# Nanobody design against the sigma-G inhibitor Gin

A lone tryptophan sits in a helix toward the C-terminal end of the target, the sigma-G inhibitor Gin from Thermoanaerobacteraceae. The binder is a 118-residue nanobody, whose three variable loops are CDR1, CDR2 and CDR3.

Target sequence, possibly one domain of the protein: MVLHMESIATKRKCFICEQQSEDGIEVLGKFLCTNCQQKLINLSPFDEGYDFYRQKMIDIWEGYMRDIKYENRI

Starting nanobody: QVQLVESGGGLVQAGGSLRLSCVVSGSISNIFLMGWYRQAPGKQRELVAAITIFGKPSYVDSVKGRFTISKDNAKKTVYLQMNSLKPEDTADYFCNLEYKSSGYSEVWGQGTQVTVSS

A model of the two together, with the target as the first chain:
């Protein structure tokens, strides 16, 4: 069964900033809003927020690998 | 495991150029950052240039416009092209990777010395 989202304004919670947004992409099964995507594209170890974004990416990676193992019995 | 081997350092006159290479061996996946650091005698190690998984290079101000970080995925190699070298660039240069395996991991090379004579 294919479930279609047909809301006039479909908002999803960004896994980084936790704000609702209509604009974004999916990364490892999580929604990433356009604003945070731009921050990640320009992210540098020289930025004050570097460790925050790095940890967010690590967190979704660990969740993704857990889900694959459980679902695929790896 | 992941190992890094730097090469390309040496003695060069001010204004000259060198290209550093960092060959990555072992299984490499989920790299968050590839970077070059340097450490001059008696100084703390400092980040010089980096590429994240999202792609744009970044540089410390003192090398901007003179150094270029790049990578070649097929050769598993990270480069630092250093142009217009100055005596103050003299340091040991270290390659660094931050990556994810079963948890967060970081690996360093042994370094390659760059000496810029005036």
């Amino acid at each position: 069964m294919v479930l279609h989202m047909e809301s006039i304004a479909t908002k999803r919670k960004c896994f980084i900033c936790e704000q609702q947004s209509e604009d974004g992409i999916e990364v490892l099964g999580k929604f990433l809003c356009t604003n945070c995507q731009q921050k990640l594209i320009n992210l540098s170890p020289f930025d004050e927020g570097y460790d925050f974004y790095r940890q967010k990416m690590i967190d979704i990676w660990e969740g993704y690998m857990r889900d694959i193992k459980y679902e695929n019995r790896i | 495991q992941v190992q890094l081997v730097e090469s390309g350092g040496g003695l060069v006159q001010a204004g000259g150029s060198l290209r550093l290479s960092c060959v990555v061996s072992g299984s490499i996946s989920n790299i968050f950052l590839m970077g070059w650091y340097r450490q001059a005698p008696g100084k703390q190690r400092e980040l010089v240039a980096a590429i994240t998984i999202f792609g744009k290079p970044s540089y410390v101000d003192s090398v901007k416009g003179r150094f270029t970080i790049s990578k070649d995925n097929a050769k598993k190699t990270v480069y630092l092209q250093m142009n217009s070298l100055k005596p103050e660039d003299t340091a040991d240069y270290f390659c660094n990777l931050e990556y994810k395996s079963s948890g967060y991991s970081e690996v360093w090379g042994q370094g390659t010395q760059v000496t810029v004579s005036s």

All structures and changes in binding here come from a computational model that assesses predicted interfaces, and none is measured. Every swap is in the nanobody, and each mutant is built on the best design so far. Numbering runs sequentially along each chain and follows no antibody scheme.

## Mutant 1

Q: With F to W at position 32, S to L at 102 and Y to F at 104, can the mutant out-bind the starting design?

A: Yes, in the prediction it can. The starting design has no reliable placement on Gin, but now W32 in CDR1 nestles against the target's L43, Y50, R54 and M57 and hydrogen-bonds to Y50. In CDR3, F104 lies against Gin's R54 and I58, while L102 grazes its W61, E62 and M65.

Tryptophan offers a broader ring than phenylalanine and adds a hydrogen-bond donor, which may suit this partly polar patch. The credit belongs to the three swaps together, and all carry forward.

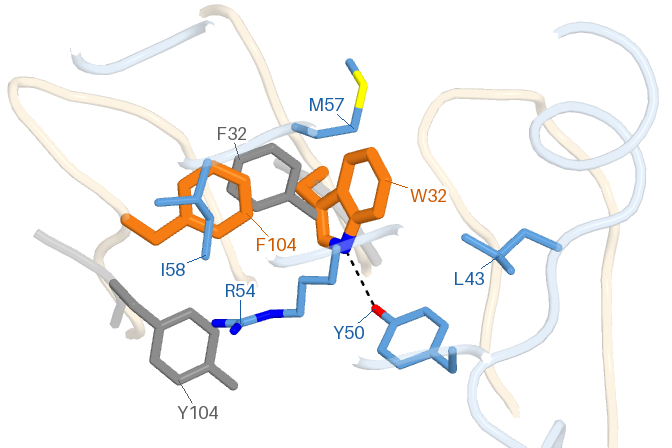
F to W at 32 and Y to F at 104, with old side chains gray, new ones orange, and Gin's L43, Y50, R54, M57 and I58 blue. Each close-up shows one of several predicted models, with close polar atoms joined by dashes; only those that persist from model to model count as bonds in the text.

## Mutant 2

Q: What is the predicted effect on binding of L to F at position 33, Y to R at 59 and L to D at 102?

A: Negative, and strongly so. Beforehand, the nanobody's L33 rests on Gin's P45, Y59 brushes Gin's F46, and L102 skims a patch that includes Gin's E62. Afterward, the model finds no dependable fit. Aspartate could repel that glutamate, though any of the swaps may be responsible. None is kept.

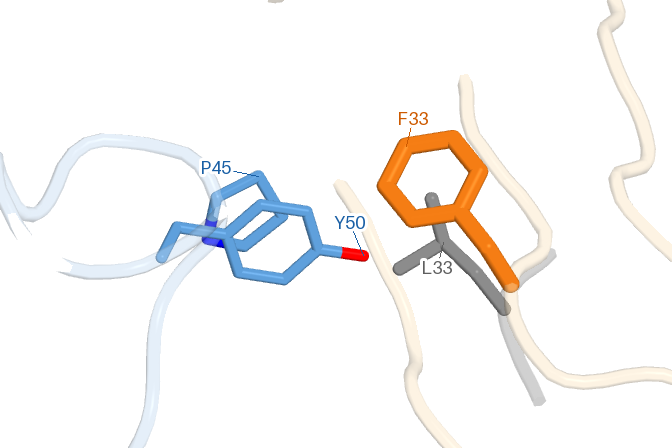
L to F at 33, beside Gin's P45 and Y50.

## Mutant 3

Q: Would F to L at position 54 be a gain or a loss for binding?

A: A large predicted loss. F54 in CDR2 presses against Gin's L40 and I41, and with leucine there the complex becomes uncertain. Leucine is also hydrophobic, so the reach and flat face of the ring probably matter. F54 stays.

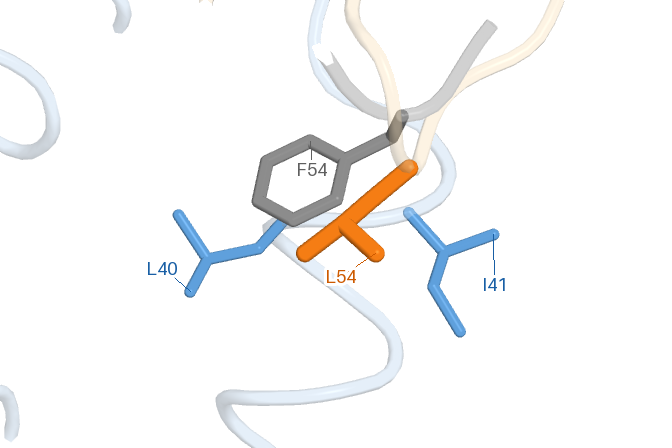
F to L at 54, beside Gin's L40 and I41.

## Mutant 4

Q: After L to R at position 33, does the nanobody attach to Gin better than before?

A: No, it is predicted to attach less well. L33 makes a nonpolar contact with Gin's P45, whereas the arginine mutant cannot be placed with confidence. A proline ring offers nothing to balance a charge, which may explain the result. The swap is dropped.

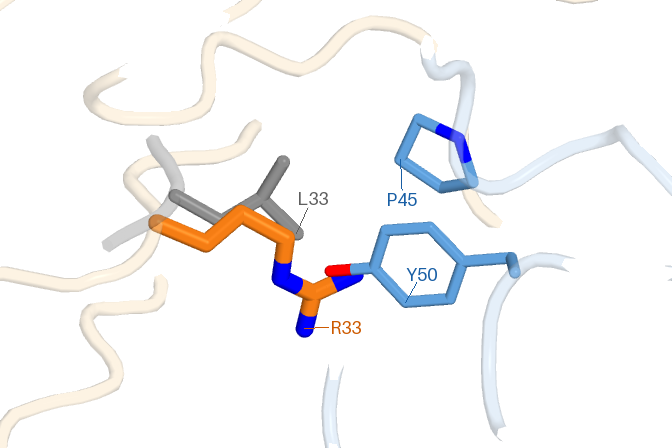
L to R at 33, near Gin's P45 and Y50.

## Mutant 5

Q: Can a mutant with F to L at position 54, S to T at 58 and E to T at 98 out-bind the best design so far?

A: No, its predicted binding falls far short. In the best design so far, S58 hydrogen-bonds to Gin's S44 and touches its F46, while E98 forms a salt bridge with Gin's R54. The mutant has no trustworthy placement. Neutral threonine cannot supply that bridge, but the swap at 54 is already very costly alone, so the effect of the others is unknown. All are discarded.

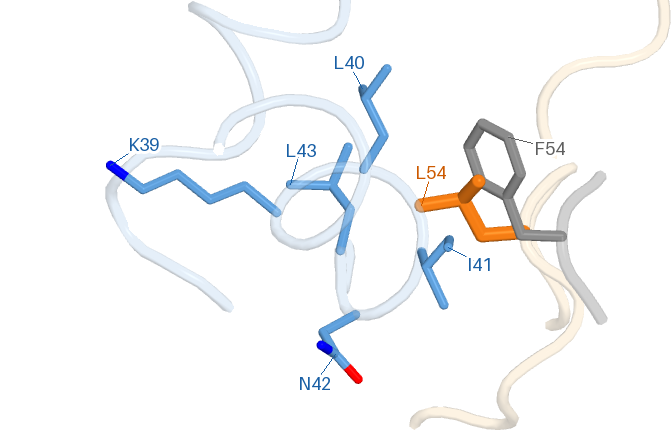
F to L at 54, overlaid on the earlier design's pose, with Gin's K39, L40, I41, N42 and L43.

## Mutant 6

Q: What is the effect on modelled binding of L to S at position 33, S to T at 58 and K to Y at 100?

A: Sharply negative. The original residues meet Gin at P45, at S44 and F46, and at W61, respectively, and no convincing complex emerges without them. Serine may cover the proline poorly, or threonine's extra methyl may crowd the target's loop. The causes cannot be separated, and nothing carries forward.

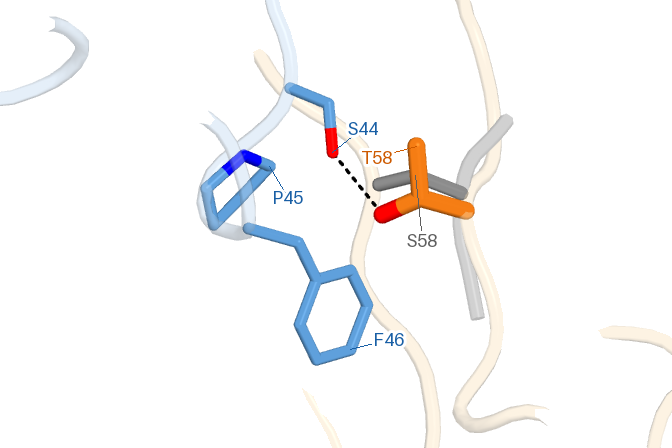
S to T at 58, beside Gin's S44, P45 and F46.

## Mutant 7

Q: Would L to S at position 33, S to G at 101 and F to S at 104 be a gain or a loss?

A: A heavy loss in predicted binding. Before the swaps, L33 covers Gin's P45, S101 makes a backbone hydrogen bond to Gin's W61, and F104 leans on Gin's R54 and I58. After them, the docking is unresolved. Trading hydrophobic side chains for small, polar serines plausibly removes too much contact surface. The mutant is set aside.

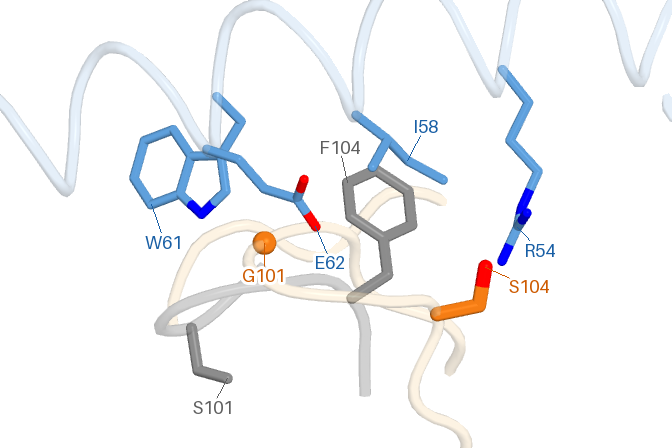
F to S at 104 and S to G at 101, overlaid on the earlier design's pose, with Gin's R54, I58, W61 and E62.

## Mutant 8

Q: Could you say whether the nanobody attaches better after K to F at position 100 and S to G at 101?

A: Yes, it is predicted to attach better. K100 lies against Gin's W61 alone, whereas F100 also reaches the target's M57 and I58. G101 keeps the backbone hydrogen bond to Gin's W61, which needs no side chain. An aromatic ring likely suits this hydrophobic helix face better than a charged lysine, although glycine may also help the loop adjust. Both swaps join the best design so far.

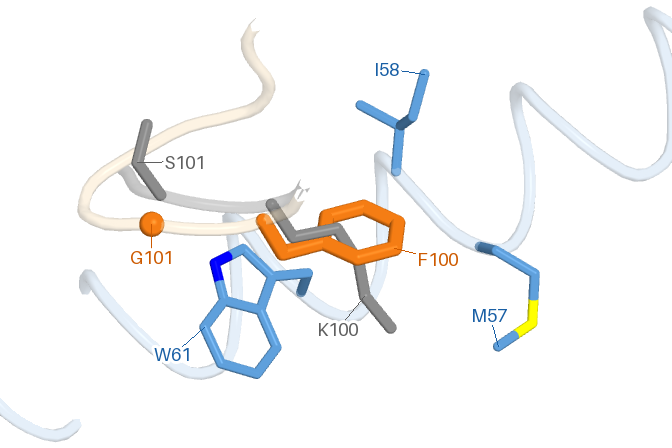
K to F at 100 and S to G at 101, with Gin's M57, I58 and W61.

## Mutant 9

Q: With A to D at position 50, G to L at 55 and F to L at 104, can the mutant out-bind the best design so far?

A: No, it falls well short in the model. The nanobody's A50 sits against Gin's P45, G55 has no lasting contact, and F104 covers Gin's R54 and I58. The mutant lacks a credible fit. A charge beside the proline, a stiffer CDR2 or the missing ring could each contribute. None of the swaps stays.

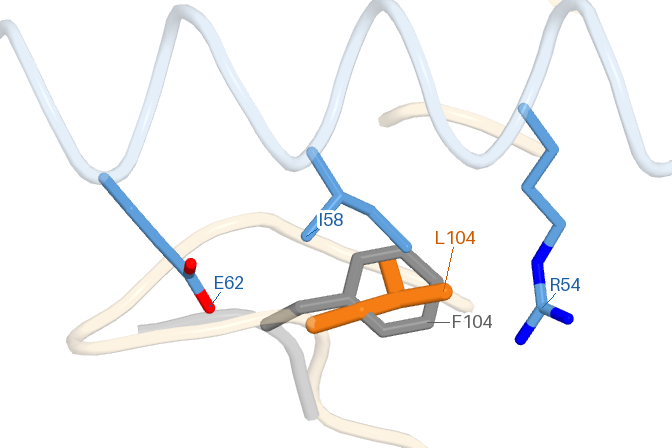
F to L at 104, near Gin's R54, I58 and E62.

## Mutant 10

Q: How do L to Q at position 33, A to L at 50 and F to R at 104 affect predicted binding?

A: Negatively, by a wide margin. The nanobody's L33 and A50 both touch Gin's P45, and F104 meets Gin's R54 and I58. Once they are replaced, no arrangement is reliable. Arginine may repel the target's R54, while added polarity and bulk may spoil the fit around the proline. The swaps are dropped.

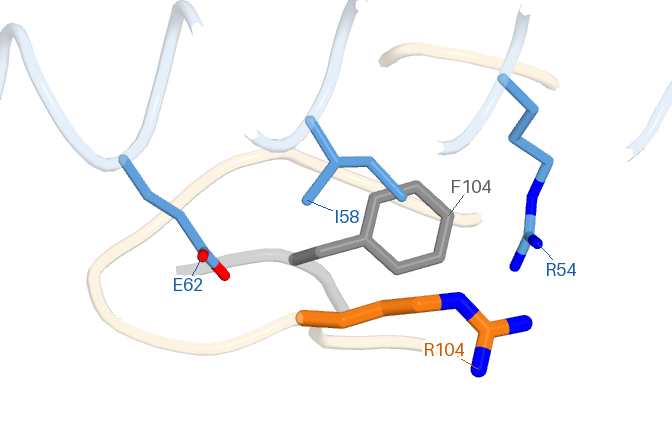
F to R at 104, near Gin's R54, I58 and E62.

## Mutant 11

Q: Is P to I at position 57 a gain or a loss for binding?

A: A predicted gain. Neither proline nor isoleucine at this CDR2 position touches Gin consistently, so the contacts do not explain it. Removing proline's backbone constraint might help neighboring residues settle. I57 carries forward.

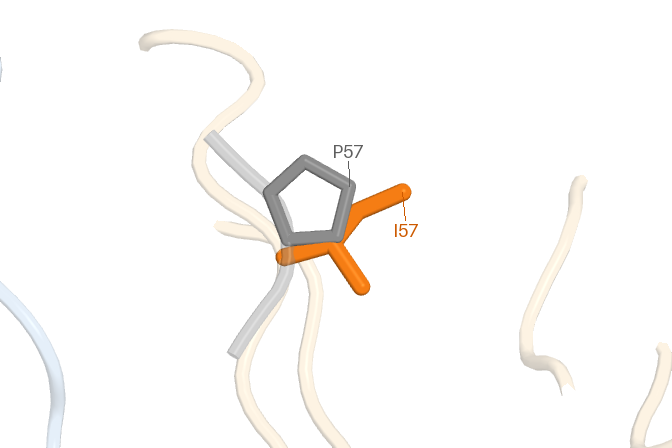
P to I at 57, with no Gin residue close enough to draw.

## Mutant 12

Q: After W to Y at position 32, does the nanobody attach better?

A: No, it is expected to attach less well. Y32 still meets Gin's R54 and M57, but loses tryptophan's contact with the target's L43 and its hydrogen bond to the target's Y50. Tyrosine is smaller and holds its donor elsewhere, so it probably cannot span the same patch. W32 stays.

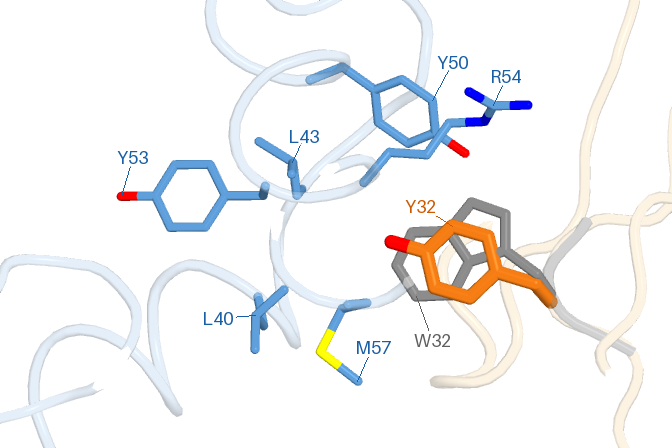
W to Y at 32, among Gin's L40, L43, Y50, Y53, R54 and M57.

## Mutant 13

Q: Can the mutant with G to L at position 103 out-bind the best design so far?

A: No, the prediction is roughly a tie. G103 only skims Gin's W61 and E62, while leucine rests more fully against E62. A hydrophobic side chain presumably earns little beside a charged glutamate. The swap is not adopted here.

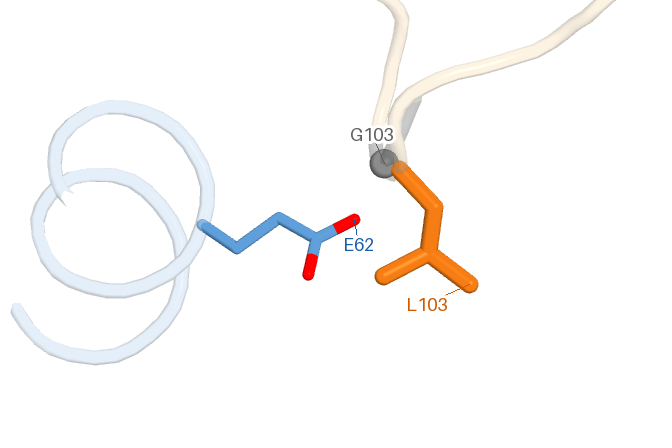
G to L at 103, beside Gin's E62.

## Mutant 14

Q: What is the computed effect on binding of F to L at position 100 and G to P at 101?

A: Negative. L100 keeps contact with Gin's W61 but no longer reaches its M57 and I58. P101 touches that same tryptophan, yet the backbone hydrogen bond is gone, perhaps because proline restricts the backbone and has no amide hydrogen. Either loss could matter, and F100 and G101 remain.

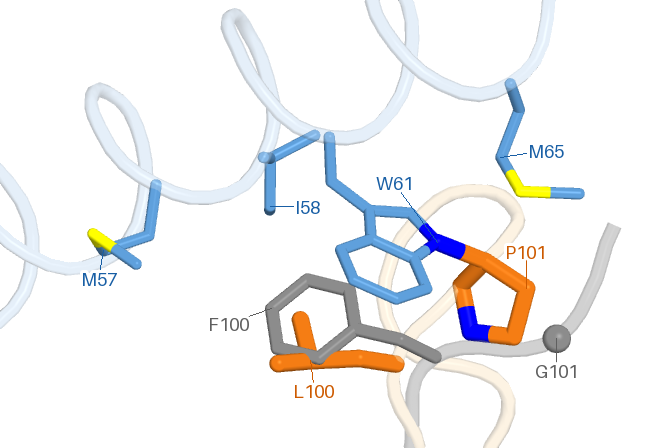
F to L at 100 and G to P at 101, with Gin's M57, I58, W61 and M65.

## Mutant 15

Q: Would I to V at position 28, I to M at 53 and G to L at 103 be a gain or a loss?

A: A gain in modelled binding. Positions 28 and 53 make no persistent contact before or after, and L103 gives up glycine's light touch on Gin's W61 and E62, so the contacts leave the gain unexplained. Since the swap at 103 ties on its own, the other swaps or the combination may act through loop shape. All three are kept.

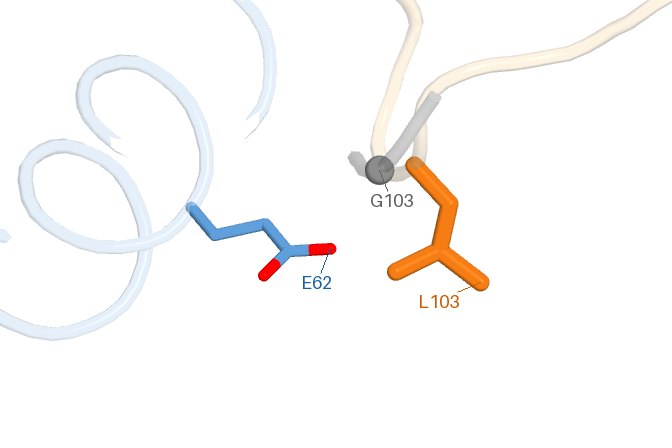
G to L at 103, shown with Gin's E62.

## Mutant 16

Q: Does the nanobody attach better after L to F at position 33, S to R at 58 and G to N at 101?

A: No, it is predicted to attach far less well. F33 sits against Gin's P45, which leucine by now only brushes. R58 keeps serine's hydrogen bond to Gin's S44 and contact with its F46, and adds a salt bridge to its D47. Both R58 and the nanobody's T52 now press on that target serine, and N101 preserves the backbone bond to Gin's W61.

These richer contacts do not account for the drop, which might reflect strain or the cost of burying polar groups. The swaps are discarded.

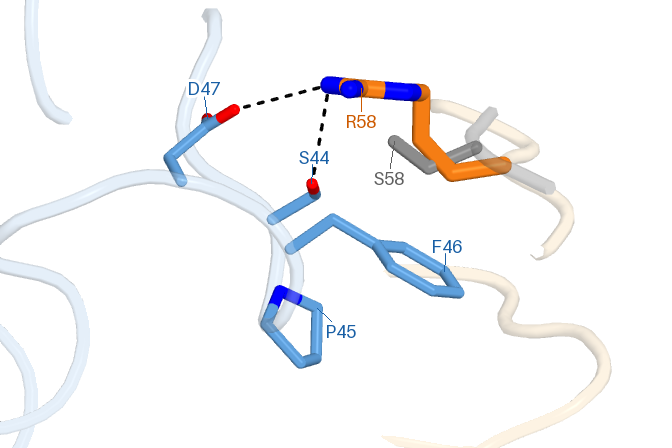
S to R at 58, with Gin's S44, P45, F46 and D47.

## What Gin wants from a binder

The best design overall is mutant 15, with a confidently modelled interface and far better predicted binding than the start.

Final sequence: QVQLVESGGGLVQAGGSLRLSCVVSGSVSNIWLMGWYRQAPGKQRELVAAITMFGKISYVDSVKGRFTISKDNAKKTVYLQMNSLKPEDTADYFCNLEYFGLLFSEVWGQGTQVTVSS

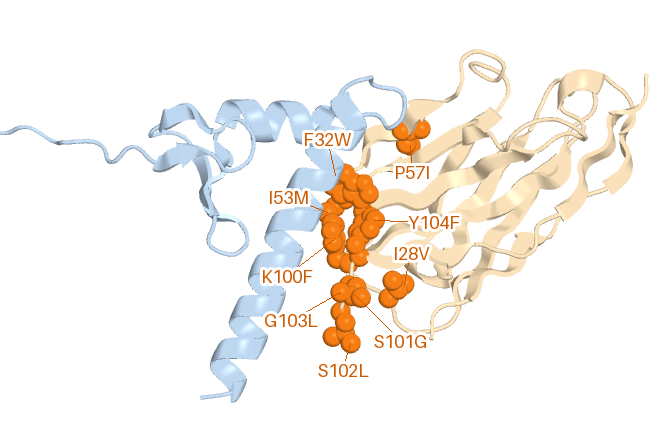
The whole final complex, with Gin pale blue, the nanobody pale orange, and side chains that differ from the start as orange spheres.

The predictions favor aromatic side chains against Gin's helices. Tryptophan at nanobody position 32 spans the target's L43, Y50, R54 and M57 and hydrogen-bonds to Y50. Phenylalanine at 54 covers Gin's L40 and I41. Phenylalanines at 100 and 104, tested only alongside other swaps, cover Gin's R54, M57, I58 and W61 between them.

The favored design also keeps an acidic E98 opposite Gin's R54, a small S58 hydrogen-bonded to Gin's S44, and a flexible G101 whose backbone bonds to Gin's W61. The nonpolar framework residues L47 and V60 meet the target's loop around F46, and the nanobody's K56 lies against Gin's N42. Positions without direct contact, such as 57, are worth varying too.

The predictions disfavor leucine at nanobody position 54, tyrosine at 32 and arginine at 33. Less certainly, because those swaps come in groups, they argue against other replacements for L33, A50 or S58, against proline at 101, and against removing the ring at 100 or 104.